# A nanobody on the helices of a histidine kinase

Our target was a Sphingomonas histidine kinase, or possibly one domain of it: MTADEMIRIQMTAAGMLMEDLSAKMVLDPLHPDRPQELRELAVDLNTIAEAVDSIRRVGPAGRE

Our starting binder was a nanobody of 123 residues: EVQLLESGGGEVQPGGSLRLSCAASGFTISSSAMSWYRQAPGKQREWVSTISKGGNTLYAESVKGRFTISRDNAKNTLYLQMSSLRAEDTAVYYCAKLKGNFVPVLDPYVDYWGQGTLVTVKP

Modelled complex:
């Protein structure tokens, strides 16, 4: 798998996580879990960003 | 203690189907992203599919349309439904618990691995 393919998958994952929580915030905003879900999304997005940085730094040979 | 135990592997004819199971213990399966990986003889382990904490699914292009990842939260079990199996699908299949809700994962982002279950697609 090329570095570009890996990065595309990471960005798709980030987009799906954001879309899922966005739907919950619109349809059921008062649910008591929303603040914690926002905090978890922030951690997940940062992790994805770090993964993309790592893919660009290390190159395809050290990635799967 | 987190444990992942795969089952359901075996021999199958080309075009056949199998369902793999991964029984999880030590954590609630819906609290984590979960993946399937596979390793064919003489090759590096490759990502197959991921299900996020929220139930979103992603697939490697080589299996898209043929494999379905799912989970049963009541049984704390992850599944991989494989259909239209081909010789190149022959591999040891591993269940993986990911760190957080990260999809898909290079090896440093896998928290725990299962022991693996062998799938052989006959020539």
């Amino acid at each position: 798998m090329t570095a570009d393919e890996m990065i595309r998958i990471q960005m798709t994952a980030a987009g799906m996580l954001m879309e899922d929580l966005s739907a919950k915030m619109v349809l059921d905003p008062l649910h008591p879990d929303r603040p914690q879900e926002l905090r978890e999304l922030a951690v997940d997005l940062n992790t994805i960003a770090e993964a993309v940085d790592s893919i660009r730094r290390v190159g395809p040979a050290g990635r799967e | 203690e987190v444990q992942l135990l795969e089952s359901g592997g075996g021999e199958v004819q080309p075009g056949g189907s199998l369902r793999l199971s991964c029984a999880a213990s030590g954590f609630t399966i819906s609290s984590s992203a979960m993946s399937w990986y596979r390793q064919a003889p003489g090759k590096q382990r490759e990502w197959v599919s991921t299900i996020s904490k929220g139930g979103n699914t992603l697939y490697a292009e080589s299996v898209k349309g043929r494999f379905t990842i799912s989970r049963d939260n009541a049984k704390n079990t992850l599944y991989l439904q494989m259909s239209s199996l081909r010789a190149e699908d022959t591999a040891v299949y591993y269940c993986a618990k990911l760190k957080g809700n990260f999809v898909p994962v290079l090896d440093p982002y896998v928290d725990y691995w299962g022991q693996g279950t062998l799938v052989t697609v006959k020539p």

The site was mostly helical, with greasy target residues such as I9, A13, M16 and L17 alongside polar Q10, D44 and T47. The nanobody met it mainly through its CDR2 and CDR3 loops. I have numbered each chain sequentially, without an antibody scheme.

Every structure and outcome here was computed, and none was checked by experiment. Each design was made from the best so far, which I will call the reference, and compared with it.

## The CDR2 edge and the far end of CDR3

We began with N56H/D107E. Binder N56 rested against target M16, while D107 had no steady partner. Owing to this pair, the predicted complex strengthened, and it became the reference. H56 kept M16 and also reached target D20, whereas E107 stayed free. That extra reach plausibly helped, though neither change was tested alone.

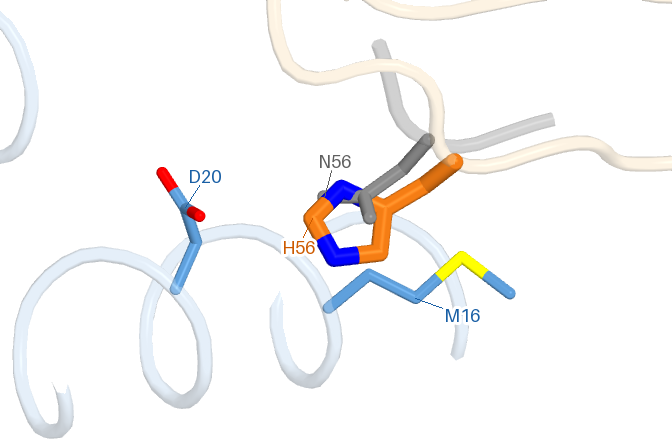
Here is N56H beside target M16 and D20, with the old side chain gray, the new one orange and target residues blue. In every panel, a dashed line is a polar contact in that particular model; only those that persist from model to model count as bonds in the text.

Next came H56N/L106D, where H56 had touched target M16 and D20, and L106 target A51. For these changes, the model expected binding to fall, so the reference stayed. No reliable pose emerged, but undoing the histidine and putting a charge against alanine could each have cost something.

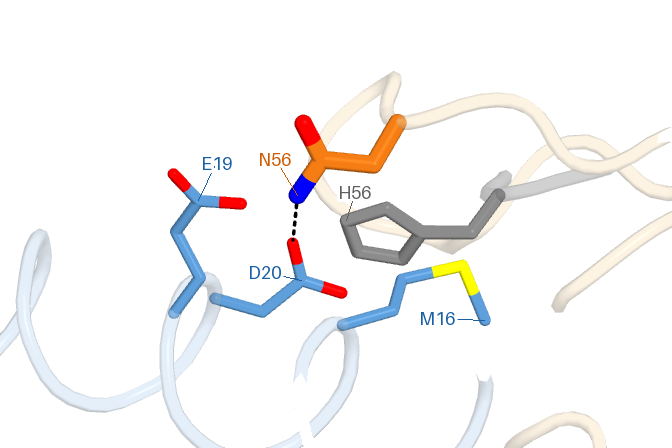
H56N is shown with target M16, E19 and D20.

L106P/Y109E replaced the leucine on target A51 and the tyrosine on target T47. Following this, the modelled complex was far less stable, and both changes were dropped. Its geometry was uncertain. Proline restricts the backbone and glutamate trades a broad ring for a charge, so either may have disturbed the loop's packing.

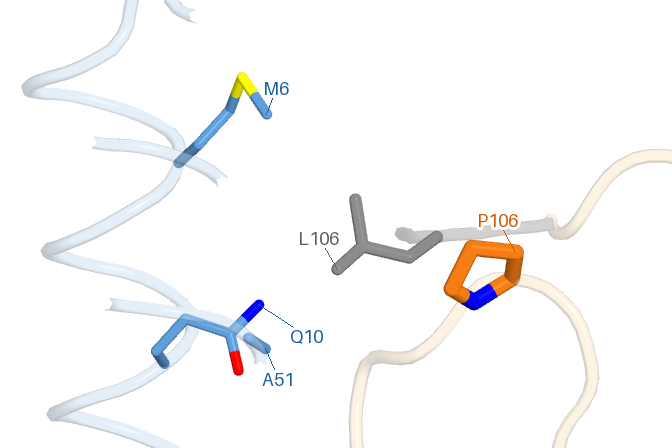
L106P appears with target M6, Q10 and A51.

## The middle of CDR3, with CDR2

In H56N/F102L, the histidine on target M16 and D20 changed along with F102, which in this reference lay on target A13 and L17. Owing to the pair, the predicted complex weakened, and the reference stood. The binder could not be placed with confidence. Leucine may have covered the greasy patch less fully, but losing H56 could also explain the result.

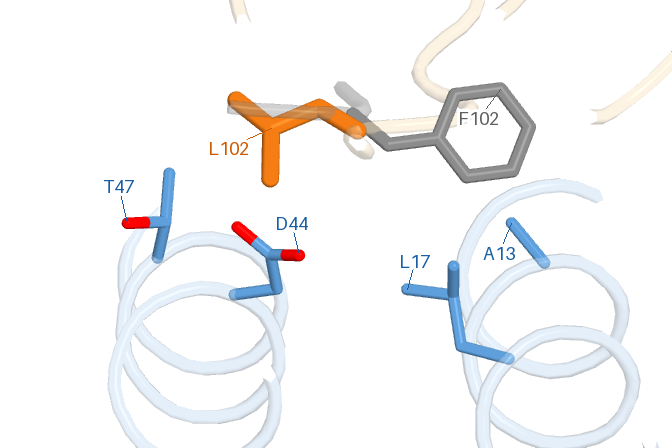
F102L is drawn with target A13, L17, D44 and T47.

F102Y/V103P altered that same ring on target A13 and L17, plus the valine on target T47. For this design, the model expected binding to fall, and it was set aside. Without trustworthy contacts, I can only suggest that the hydroxyl suited a nonpolar patch poorly, or that proline bent the loop unfavorably.

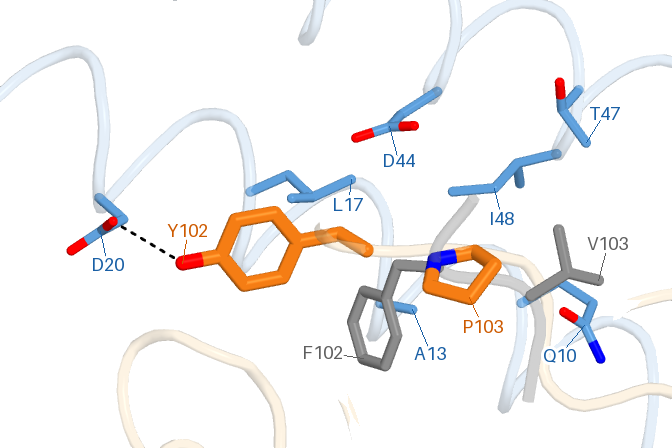
F102Y/V103P appears with target residues including A13, L17 and T47.

H56M/V105I changed the histidine on target M16 and D20 and the valine on target M1, M6 and I9. Following these changes, the computed complex was less stable, and neither was kept. The pose was unresolved. Methionine lacks histidine's polar nitrogens, and isoleucine may have crowded a space that valine already filled.

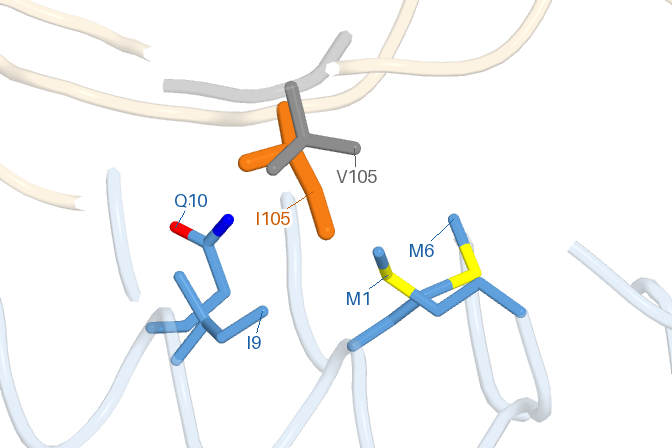
V105I is shown among target M1, M6, I9 and Q10.

## The rim and the hydrophobic center

P108E changed a CDR3 proline that had no lasting contact with the target. Owing to this single change, the predicted complex strengthened, giving a new reference. E108 formed a salt bridge with target R63, and binder F102 gained contact with target M16. The charge pairing probably helped, although removing proline may also have let the loop settle differently.

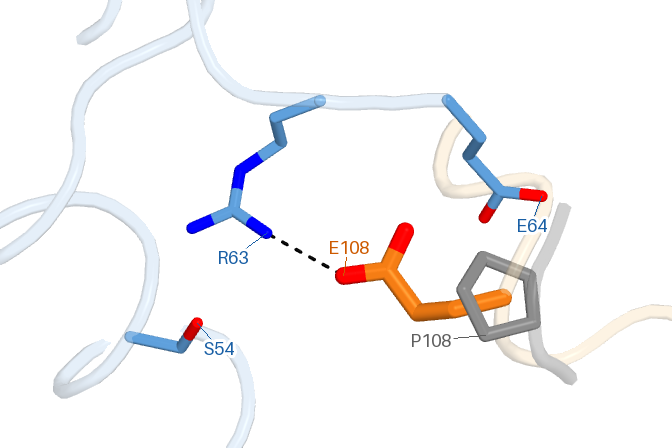
P108E is drawn with target S54, R63 and E64.

Then came L58G/V103E. L58 had lain across target T12, A13 and M16, and V103 against target T47. For this pair, the model expected binding to fall sharply, and the reference remained. There was no dependable structure to inspect. Glycine presumably left the hydrophobic patch uncovered, while glutamate may have brought an unpaired charge into the interface.

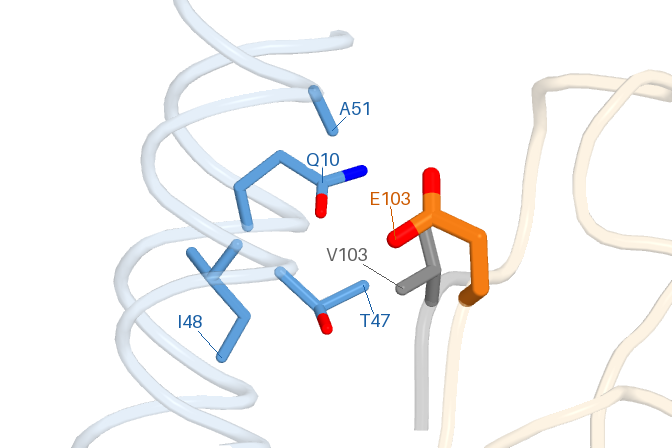
V103E appears with target Q10, T47, I48 and A51.

F102K/E107D replaced the ring on target A13, M16 and L17, and shortened E107, which now sat against the like-charged target E64. Following these changes, the predicted complex was far less stable, and both were discarded. No clear pose was found. I suspect the lysine, a charge on a greasy surface, although the design also undid the earlier D107E.

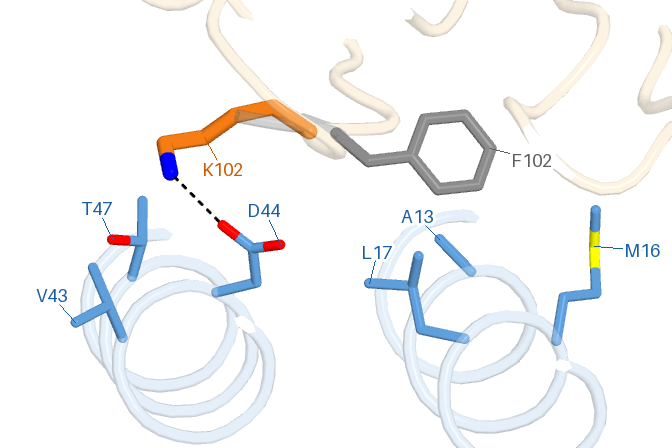
F102K is shown with target residues including A13, M16, L17 and D44.

## CDR1 and CDR2

I29V/G54S changed binder residues in CDR1 and CDR2, neither in steady contact with the target. Owing to the pair, the modelled complex strengthened, and it became the reference. V29 still had no partner, but binder S54 hydrogen-bonded to target D20, as H56 now did too. A carboxylate readily accepts several hydrogen bonds, which makes serine the likelier contributor, though it was not isolated.

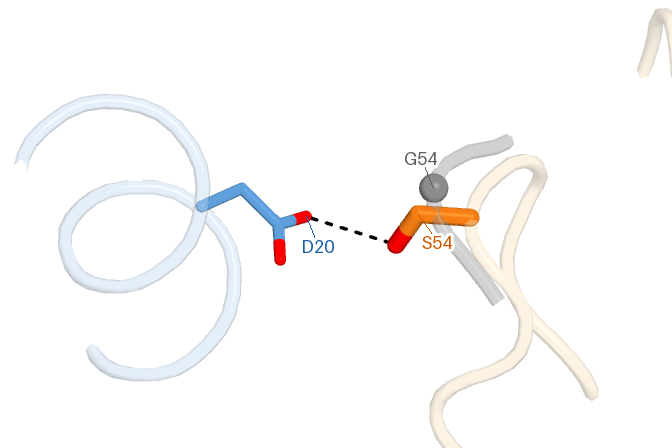
Binder G54S is drawn beside target D20.

## CDR3 along the target helices

In V103I/P104Y, the old valine had only grazed target Q10, T47, I48 and A51. The proline had nestled against target I9, Q10 and A13, with a backbone hydrogen bond to Q10. For these changes, the model expected binding to fall steeply, so neither went forward. I103 took over contacts with Q10 and A13, while Y104 moved to T47 and I48. Binder V105 gained Q10 but lost target M1, and binder N101 lost T47. The loop apparently rearranged, though the contacts alone did not explain so large a drop.

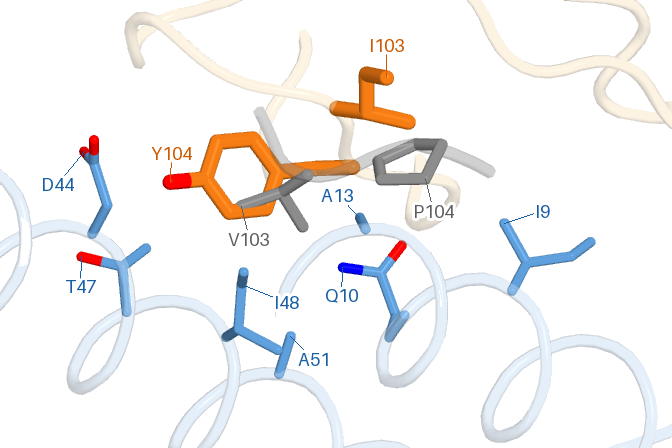
V103I/P104Y appears with target residues including Q10, A13, T47 and I48.

L106Q/Y109F changed the leucine, now on target A51, I55 and R63, and the tyrosine on target T47 and A51. Following this, the computed complex was much less stable, and the reference held. F109 kept the tyrosine's contacts. Q106 touched target M6, A51 and I55 and hydrogen-bonded to target Q10 and the A51 backbone, but binder E108 lost its salt bridge. Burying an amide means stripping away its water, and the new bonds may not have repaid that cost.

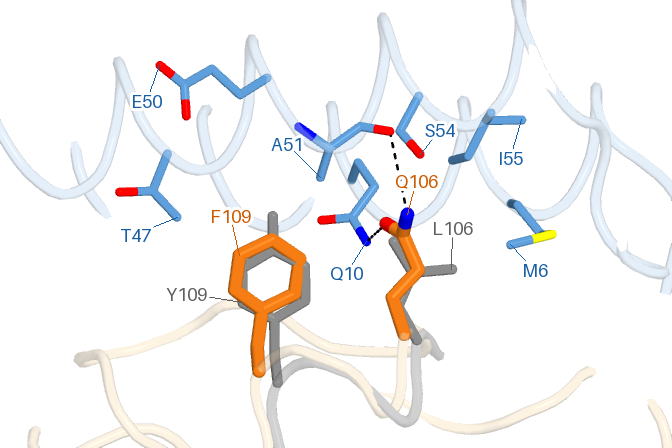
L106Q/Y109F is shown with target residues including M6, Q10, T47, A51 and I55.

L98Q/G100R altered CDR3 positions that had no regular target partners. With these changes, the predicted complex stayed about as strong as before, and the reference was retained. Q98 remained out of contact, while R100 formed a salt bridge with target D44 and leaned on target T47. Perhaps ordering a flexible arginine cost what the bridge gained, or L98Q offset a benefit.

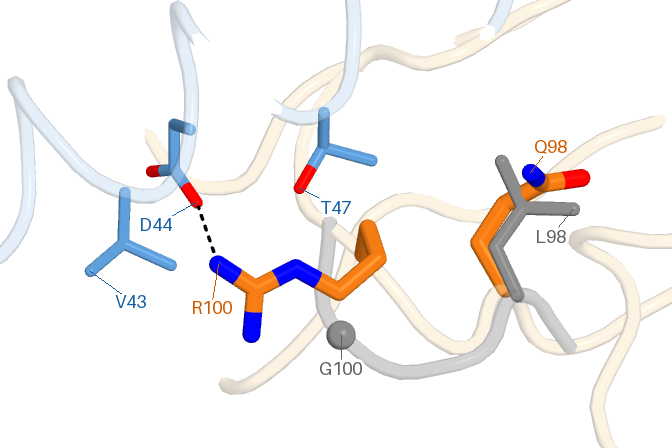
L98Q/G100R is drawn with target V43, D44 and T47.

L106I/E108G replaced the leucine on target A51, I55 and R63, and the glutamate paired with R63. For this design, the model expected binding to fall, and it was not kept. I106 touched target M6 and I55, G108 had no steady contact, and binder F102 lost target M16. The contacts gained with P108E had thus gone, a plausible cause, though isoleucine's different branching may have contributed.

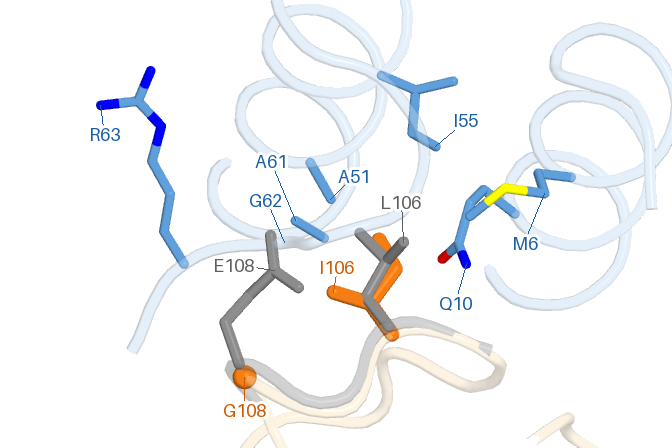
L106I/E108G appears with target residues including M6, A51, I55 and R63.

P104L changed only the proline that lay on target I9, Q10 and A13 and bonded to Q10 through its backbone. Following it, the modelled complex was less stable, so the reference stayed. L104 touched just Q10. Binder V105 picked up a backbone bond to Q10 but lost target M1, and binder F102 lost target M16. In this version of the loop, the compact proline seemed the closer fit.

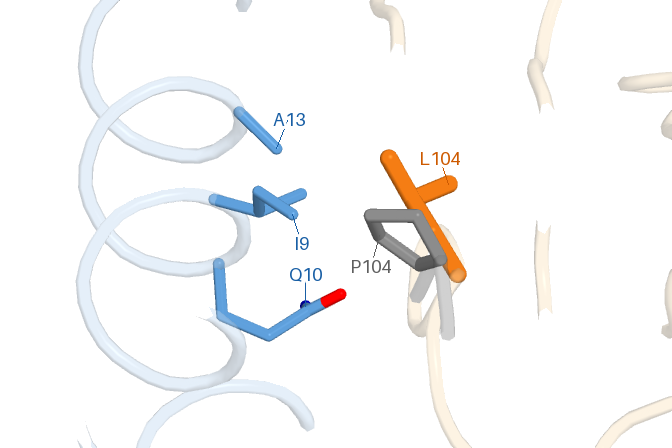
P104L is shown with target I9, Q10 and A13.

G100Y/P104L combined a change at the glycine, which had no steady contact, with the same replacement of the proline on target I9, Q10 and A13. Owing to this pair, the predicted complex strengthened, and it became the reference. Y100 and L104 both settled on target T47. Binder F102 left target A13 and M16 for D44 and T47, binder N101 lost T47, and the binder's framework residue E61 gained a backbone hydrogen bond to target E5. Since P104L alone had lost ground, the tyrosine evidently made the difference, perhaps by supporting another arrangement of the loop. G100Y was never tried alone, so whether it needed the leucine remained open.

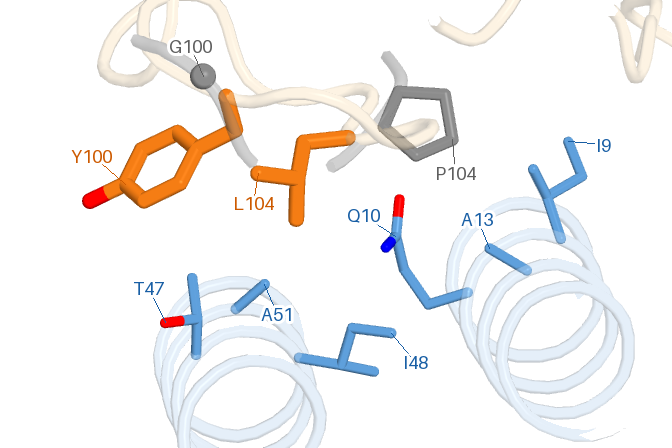
G100Y/P104L is drawn with target I9, Q10, A13, T47, I48 and A51.

## The whole interface

That design was the best overall, with predicted binding far better than at the start. It carried I29V/G54S/N56H/G100Y/P104L/D107E/P108E.

Its sequence was: EVQLLESGGGEVQPGGSLRLSCAASGFTVSSSAMSWYRQAPGKQREWVSTISKSGHTLYAESVKGRFTISRDNAKNTLYLQMSSLRAEDTAVYYCAKLKYNFVLVLEEYVDYWGQGTLVTVKP

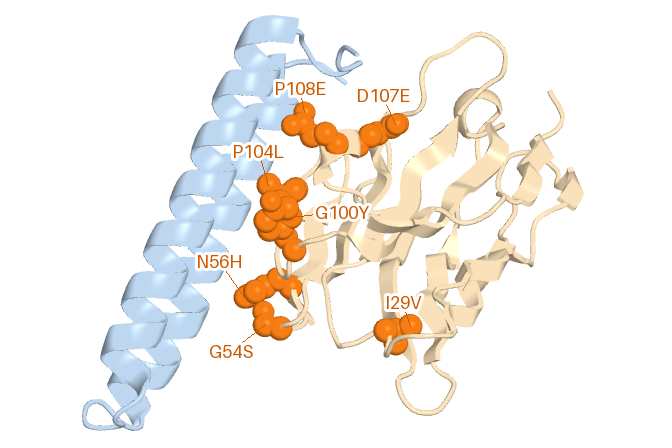
The whole final complex has the target in pale blue, the binder in pale orange and side chains that differ from the start as orange spheres.

So what did this target want? The predictions favored hydrophobic cover for its helices: binder W47 on target M1 and I9, L58 on T12, A13 and M16, V105 on M6 and I9, and L106 on I55. Around target T47 and A51, they favored the aromatic and nonpolar side chains of binder Y100, F102, L104 and Y109.

They also favored specific polar partners. Binder S54 and H56 offered hydrogen bonds to target D20, and the backbones of binder V103 and V105 met target Q10. Glutamate was preferred at binder position 108, although its bridge to target R63 was not among the final contacts.

The predictions disfavored designs that put charges at binder positions 102, 103, 106 or 109, stripped L58 or replaced H56, though each of those changes came with another. New hydrogen bonds or salt bridges did not guarantee a predicted gain, and leucine at position 104 was favored only in the company of Y100.